Changes to a minibinder against a Sulfolobaceae transposase domain

Target, a transposase IS4-like domain-containing protein from Sulfolobaceae: MLLLAFVTQVNGMTKDEVVKALVEQVVAMGFKVRLMTLDAGFYTIDVLNFVSQFKYVIAVPVGDVKVYEEFDGEYETNSKRHRRDEQVKFRLLVYSKEKVRRKKRTLVYFARATNLDLPKGRC

Starting minibinder, 63 residues: MKKYYVRLYYRDPNKKGPAPTAVIEIEPGENAPDLTPDSPAYQRLRRRAREAWRRNGAFFLAV

Co-folded model of the target and the binder:
């Protein structure tokens, strides 16, 4: 596996502008995008709209979706988000993980947004 | 088939802590340059990354 780094000037850019700039640079060099994996800082309507043309996985703060159970299904964003009438639909995956500390067991949830059609455990 | 990974790291000078990451898995198209570590194209990318990091606080991915 070979890792490549593109360095962009990102001050003052929105998250969708950052992702677009990365994609533009790799495409301009003659590469095709196979999969985008983005952390939760990129979970925005504008990013979701842009990346839907590619295969993607985006980390989602569980508090933003408020699904506290194992889940695999269609999710639609809240239409009241910042004067945006636009809603975005995606496959939401919610996982649980058991955390054991001093003999106490708690469930921690984490979520992903994706358009992959692989089994949940492969996402 | 060769797969490459492009990782963006960046620094927001107005925020403390680690910046968000983006990883893009890519594959060569018809005229993609050779990006093995010894290739001139890869070395140019590494040089550009070091310069951008120094100038703007953007950074490059280590191989």
């Amino acid at each position: 596996m070979l890792l490549l780094a593109f360095v962009t000037q990102v001050n003052g850019m929105t998250k969708d502008e950052v992702v677009k700039a990365l994609v533009e640079q790799v495409v301009a060099m003659g590469f095709k995008v196979r999969l985008m994996t983005l952390d939760a800082g990129f979970y925005t309507i504008d990013v979701l709209n842009f990346v839907s043309q590619f295969k993607y996985v985006i980390a989602v703060p569980v508090g933003d979706v408020k699904v506290y159970e194992e889940f695999d299904g269609e999710y639609e964003t809240n239409s009241k988000r910042h004067r945006r009438d636009e809603q975005v639909k995606f496959r939401l995956l919610v996982y649980s993980k058991e955390k054991v500390r001093r003999k106490k067991r708690t469930l921690v949830y984490f979520a992903r947004a994706t358009n992959l059609d692989l089994p949940k455990g492969r996402c | 088939m060769k797969k490459y990974y492009v990782r963006l790291y960046y620094r927001d000078p107005n925020k403390k802590g680690p910046a968000p990451t983006a990883v893009i898995e890519i594959e060569p198209g018809e005229n993609a340059p050779d990006l093995t570590p010894d290739s001139p194209a890869y070395q140019r990318l590494r040089r550009r990354a070091r310069e951008a990091w120094r100038r703007n606080g953007a950074f490059f991915l280590a191989v």

The binder's second strand pairs with the target strand running from Lys32 to Thr37, extending the sheet. Binder Glu25 and Glu27 form salt bridges with target Arg34, while binder Ile24 and Ile26 lie against a hydrophobic patch comprising target Leu22, Val26, Phe31, Val33 and Met36. The binder's third strand rests on the target's N-terminal strand. All structures and binding outcomes here come from computation, and none has been measured.

1. Gly57Pro + Phe59Leu + Ala62Arg is predicted to bind about as well as the starting design, which remains the working design. Leu59 settles against target Val7, which the phenylalanine only grazed. Pro57 makes no lasting contact and Arg62 only brushes the target, so little is gained or lost.

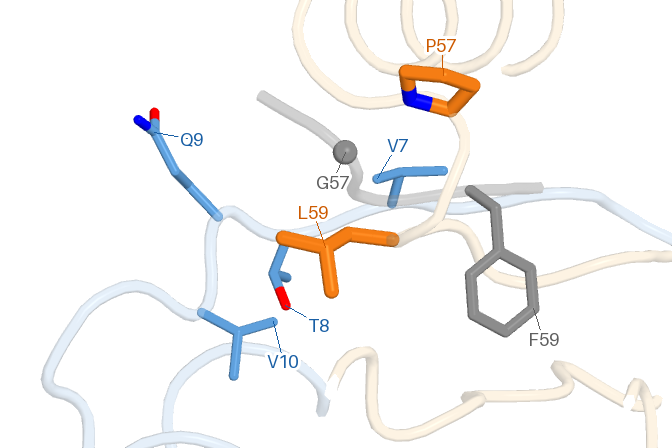
Phe59Leu and Gly57Pro near target Val7, Thr8 and Gln9, with old side chains in gray, new ones in orange and target residues in blue. Throughout, dashed lines are the polar contacts of just the one model drawn; a bond that most other predictions lack is treated as absent in the text.

2. With Tyr4Met + Ala22Tyr + Thr36Tyr + Pro37Val, the modelled interface deteriorates, and the changes are dropped. No reliable pose emerges, so the new contacts are unknown. Removing Tyr4 from target Leu2 and Phe31 may matter, as may putting a large ring where Ala22 lay close to target Thr37, Leu38 and Phe42.

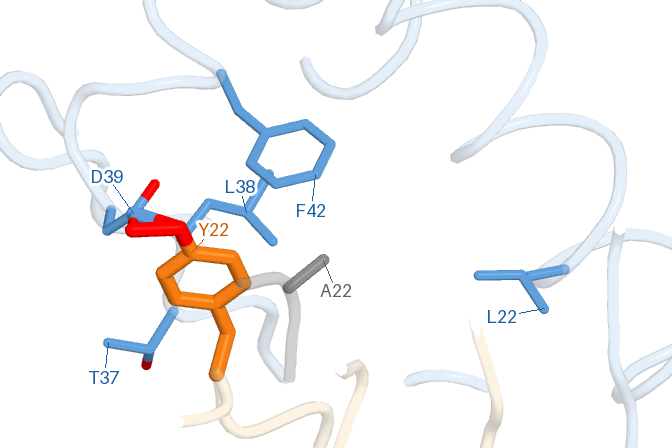
Ala22Tyr beside target Thr37, Leu38 and Phe42.

3. Val6Ala + Arg11Asp + Leu61Glu is inferior by the score and is discarded. Asp11 reaches target Thr8, and Glu61 gains a backbone hydrogen bond to target Leu3. However, the packing of Leu61 against target Leu4 and Ala5 is lost, and a carboxylate is plausibly a poor substitute on this nonpolar stretch.

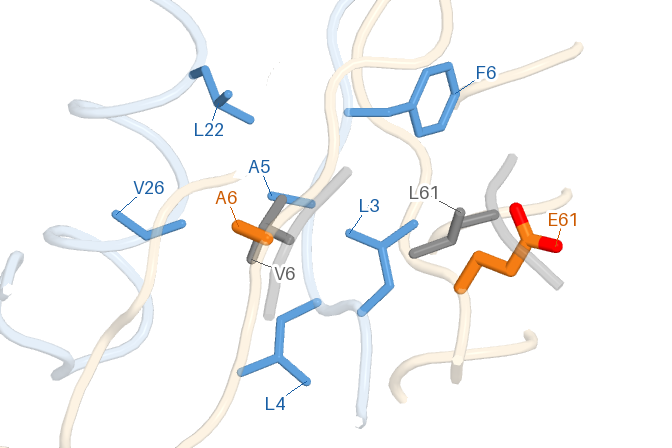
Leu61Glu and Val6Ala with target Leu3, Leu4, Ala5 and Leu22.

4. Arg7Tyr + Pro13Ser + Ile24Gln + Ala32Leu is predicted to bind far worse and is rejected. The binder cannot be placed with confidence. Arg7 and Pro13 had no stable contacts, which directs suspicion to the other changes. Gln24 would bring a polar amide to target Leu22, Val33 and Met36, and Leu32 adds bulk beside target Gly30 and Phe31.

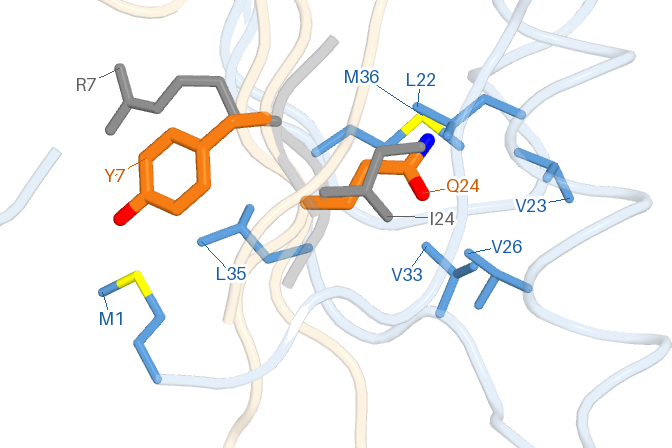
Ile24Gln and Arg7Tyr, with target residues including Leu22, Val33 and Met36.

5. Ala22Val + Pro28Tyr + Ala58Phe scores as inferior to the working design, which stays. Each change enlarges a small residue near the target: Ala22 by target Leu38, Pro28 on target Phe31 and Ala58 on target Val7. Crowding is possible, but the pose is too uncertain to show it.

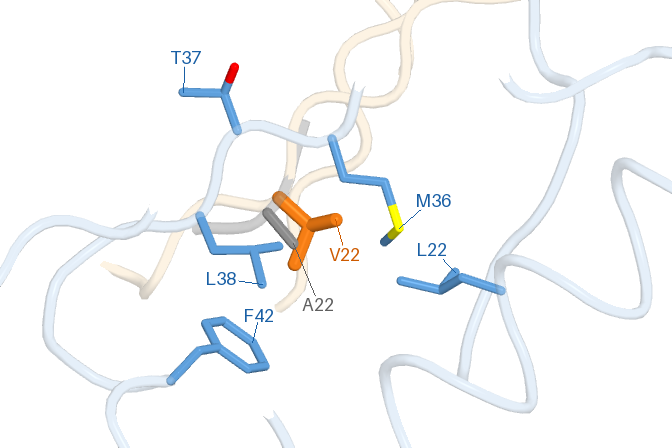
Ala22Val near target Thr37, Leu38 and Phe42.

6. After Tyr4Leu + Glu27Phe + Ala49Ile, the modelled interface deteriorates, and the set is not kept. Leu4 loses the tyrosine's contacts with target Leu2 and Phe31. Phe27 retains the backbone bond to target Lys32 but cannot form the salt bridge with target Arg34. New packing by Ile49 against target Leu3, Leu4 and Phe6 apparently does not compensate.

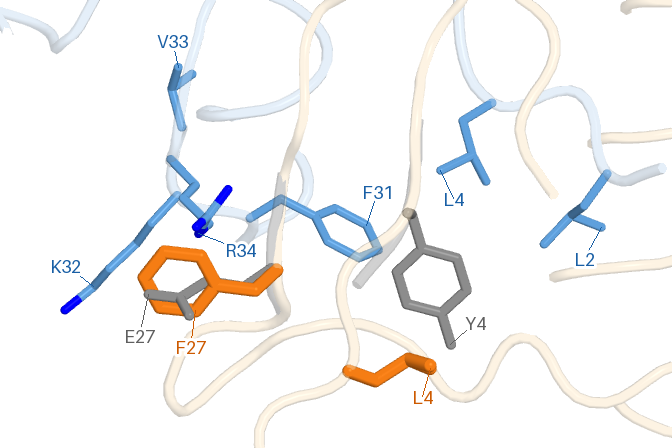
Glu27Phe and Tyr4Leu with target Leu2, Phe31, Lys32 and Arg34.

7. Tyr5Leu + Glu25Leu + Asn31Val is predicted to bind worse, leaving the working design unchanged. Leu25 preserves the strand pairing and lies against target Arg34 and Leu35, but the salt bridge disappears. Binder Ile24 also withdraws from target Leu22 and Val33. Either loss could contribute, whereas positions 5 and 31 have little contact before or after.

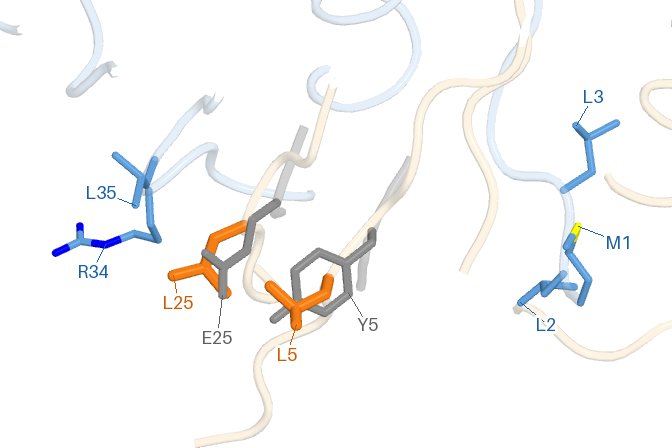
Glu25Leu and Tyr5Leu with target Leu2, Arg34 and Leu35.

8. Glu27Leu + Leu35Lys + Leu45Gln + Ala58Gly is far inferior by the score and is abandoned. No dependable pose is found. The changes remove an acidic partner of target Arg34, trim the side chain touching target Val7, and put a charge where binder Leu35 covered target Leu4 and Phe31. Their separate costs are unknown.

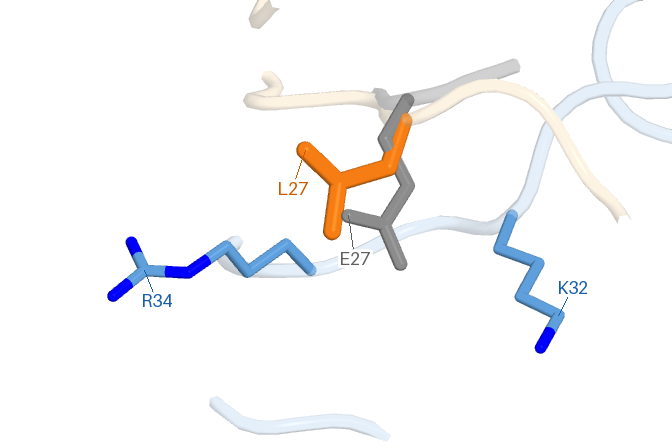
Glu27Leu beside target Lys32 and Arg34.

9. The changes Ile24Thr + Ala32Gln + Leu35Val + Ala49Ile make the modelled interface deteriorate sharply and are dropped. The binder's placement is unresolved. Thr24 is smaller and more polar than the isoleucine that lay on target Leu22, Val33 and Met36, and Val35 has less reach toward target Leu4 and Phe31. Poorer coverage of these hydrophobic residues is a likely cause.

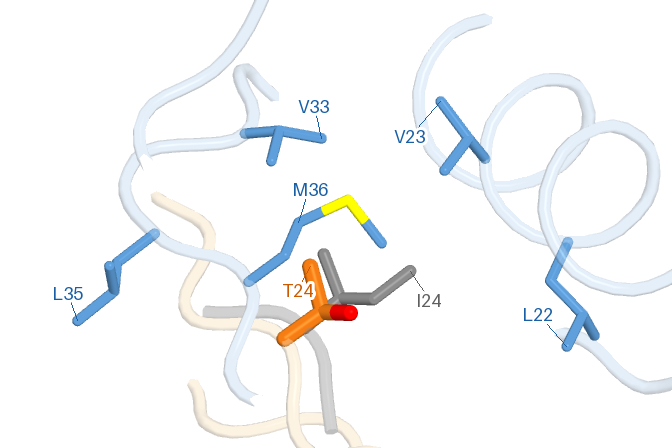
Ile24Thr with target Leu22, Val33 and Met36.

10. Tyr5Arg + Val6Ala + Thr21Leu is predicted to bind better and becomes the working design. Leu21 keeps the backbone bond to target Asp39 and adds side-chain packing against it, perhaps securing that end of the paired strand. Arg5 and Ala6 make little contact. Elsewhere, binder Tyr10, Ala22 and Tyr42 gain contacts with target Gln9, Leu38 and Leu3, respectively, so the benefit may be distributed.

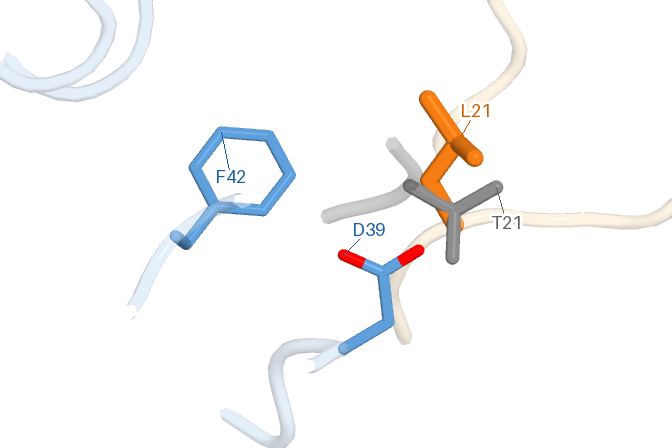
Thr21Leu near target Asp39 and Phe42.

11. With Lys3Arg + Gly29Thr + Asn56His + Gly57Pro, the modelled interface improves greatly, and this becomes the working design. Thr29 retains the backbone bond to target Gly30, packs against it and adds a hydrogen bond to its backbone, as a short hydroxyl side chain is well suited to do. His56 meets target Thr8, and Arg3 lies against target Arg34 despite their like charges. Pro57 preserves a backbone bond to target Gln9 and may stiffen the binder loop. No single change can be credited.

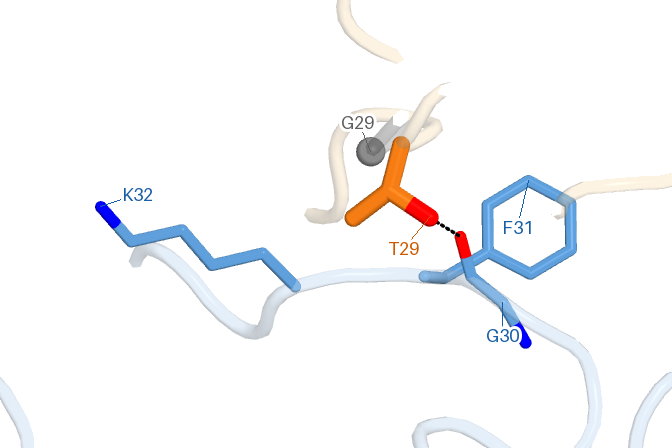
Gly29Thr beside target Gly30, Phe31 and Lys32.

12. Val23Ile + Ile24Phe + Pro37Leu + Arg46Lys is inferior by the score and is not adopted. Phe24 keeps contact with target Met36 but trades target Val33 for Leu22, while the other changed positions retain their contacts. Binder Tyr42 also shifts from target Leu4 and Met29 to Leu3. These exchanges do not clearly explain the decline.

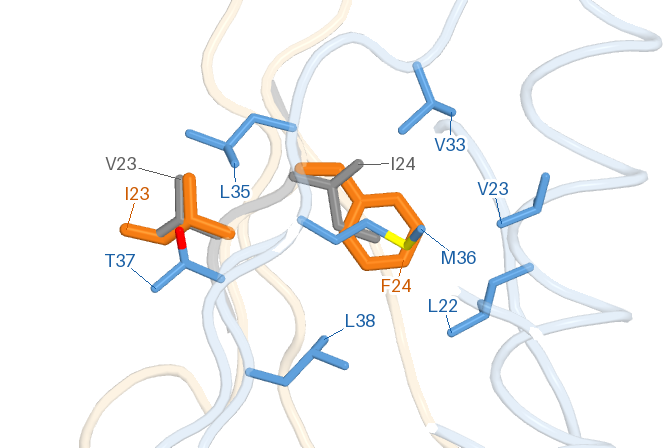
Ile24Phe and Val23Ile with target Leu22, Val33, Met36 and Thr37.

13. Arg3Lys + Ala6Leu + Ala22Gly + Phe59Leu is predicted to bind much worse, so the working design stands. Leu59 keeps the backbone bond to target Val7 but no longer reaches target Val18. Lys3 leaves target Arg34 and Gly22 loosens from target Leu38, while Leu6 gains target Leu3. Phe59Leu was tolerated in design 1, before the ring had engaged target Val18, so any cost it carries probably depends on context.

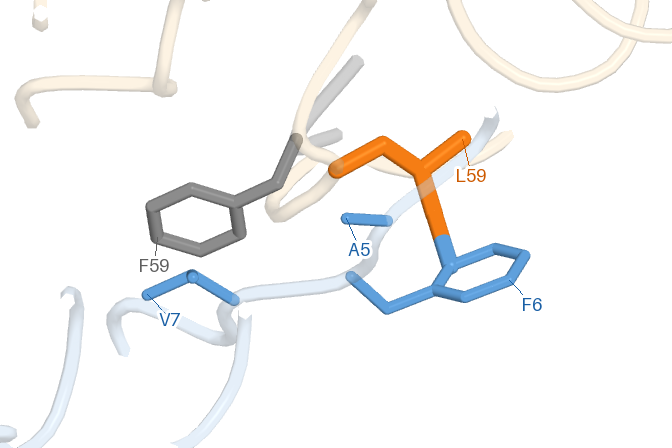
Phe59Leu near target Ala5, Phe6 and Val7, with the old binder overlaid on the new pose.

14. Under Thr29Val + Leu45Arg + Pro57His + Phe60Arg, the modelled interface deteriorates severely, and the changes are rejected. The binder shifts on the target. Leu45 and Phe60 both covered target Leu3 and Phe6, and neither arginine does, although Arg45 hydrogen-bonds to target Gln25 and the backbone of target Leu4. Val29 lacks the threonine's extra hydrogen bond, and His57 loses target Gln9. Replacing hydrophobic packing with charged groups probably contributes.

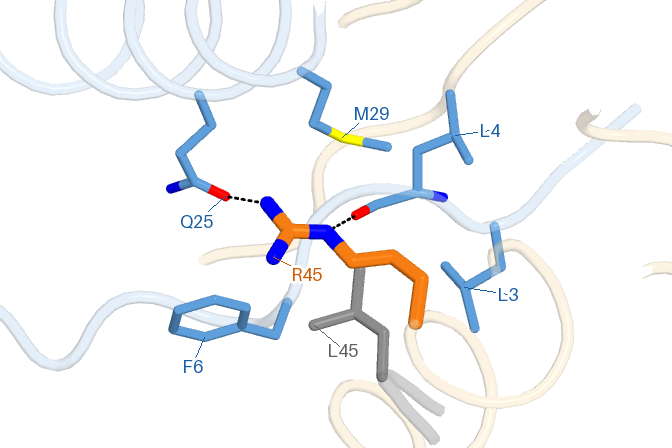
Leu45Arg with target Leu3, Leu4, Phe6, Gln25 and Met29, with the old binder overlaid on the new pose.

15. Ile24Trp + Glu27Trp + Ala32Trp is level by the score, and the working design is retained. Trp24 spreads across target Leu22, Val23, Val33, Met36 and Leu38 and hydrogen-bonds to the backbone of target Thr37. Trp27 forfeits the salt bridge with target Arg34, and Trp32 keeps target Phe31 but loses Gly30. Gains and losses may cancel. Evidently position 24 can accommodate a large ring, and the Glu27 salt bridge is not indispensable.

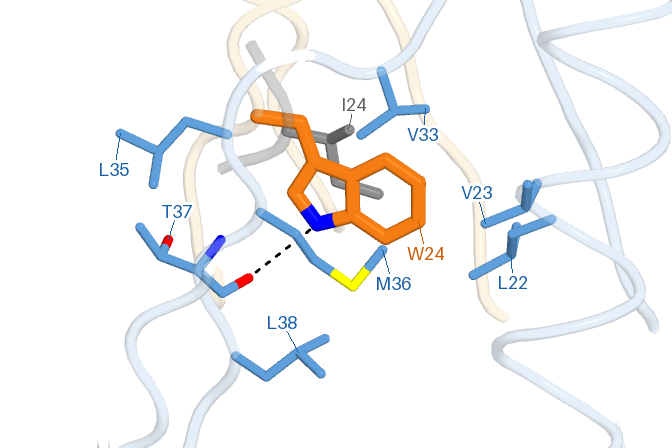
Ile24Trp among target Leu22, Val23, Val33, Met36, Thr37 and Leu38.

16. Phe59Trp + Phe60Gly + Ala62Glu is predicted to bind worse and is set aside. Trp59 adds packing with target Val7, Lys15 and Phe42 and a hydrogen bond to target Gln9, while Glu62 reaches target Leu3. Gly60, however, gives up the ring that covered target Leu3 and Phe6. Together with design 14, this suggests that Phe60 is hard to spare.

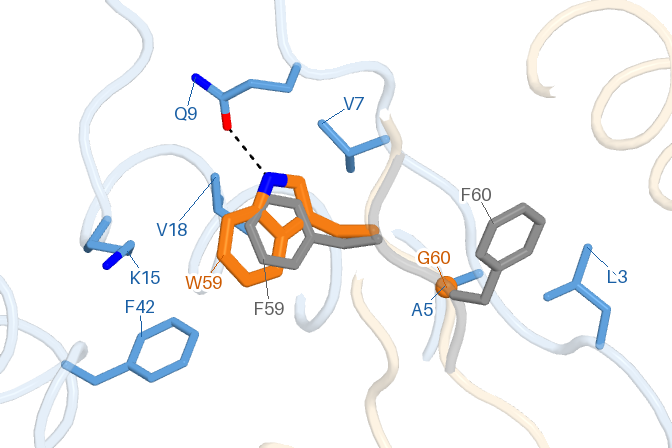
Phe59Trp and Phe60Gly with target Leu3, Val7, Gln9, Lys15, Val18 and Phe42.

17. With Ala22Gly + Pro28Ala + Ala58Val, the modelled interface improves, and the changes are kept. Gly22 loosens from target Leu38, Ala28 stays on target Phe31, and Val58 only skims the target from Phe6 to Gln9. These contacts do not explain the gain. A small resettling may help, since binder Tyr4 regains target Phe31 and binder Leu35 regains target Leu4. Ala22Gly also occurred in design 13, so it guarantees no benefit.

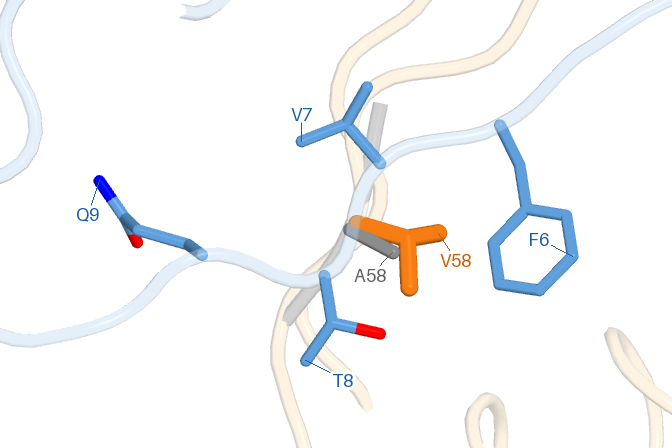
Ala58Val beside target Phe6, Val7, Thr8 and Gln9.

Design 17 is the best overall, carrying the changes from designs 10, 11 and 17. It is predicted to bind far better than the starting design, and its interface is modelled with confidence.

Final sequence: MKRYRARLYYRDPNKKGPAPLGVIEIEATENAPDLTPDSPAYQRLRRRAREAWRRHPVFFLAV

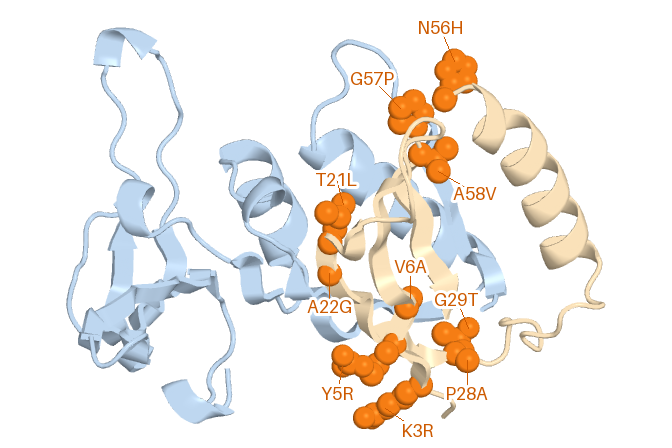
The final complex, with the target in pale blue, the binder in pale orange and side chains that differ from the start as orange spheres.

The predictions favor a binder that pairs with the target along two strands. Binder residues 21 to 29 follow the target from Asp39 back to Gly30, and residues 57 to 63 follow it from Gln9 back to Leu2. At the ends of these pairings, the favored designs carry Leu21 by target Asp39, a hydrogen-bonding Thr29 by target Gly30, and His56 and Pro57 by target Thr8 and Gln9. Acidic residues at binder positions 25 and 27 suit the vicinity of target Arg34, although only Glu27 retains its salt bridge in the final model.

The preferred packing is hydrophobic: binder Ile24 on target Val33 and Met36, binder Tyr4, Ile26 and Leu35 on target Phe31, binder Leu45 and Phe60 on target Leu3 and Phe6, binder Phe59 on target Val18, and binder Leu61 on target Ala5 and Leu22. The predictions argue against polar or charged replacements at binder positions 24, 35, 45, 60 and 61, against removing the rings at 4 and 60, and against enlarging position 22. Because every design combines several changes, these preferences are inferences, and the extra contacts of a larger side chain do not by themselves ensure better predicted binding.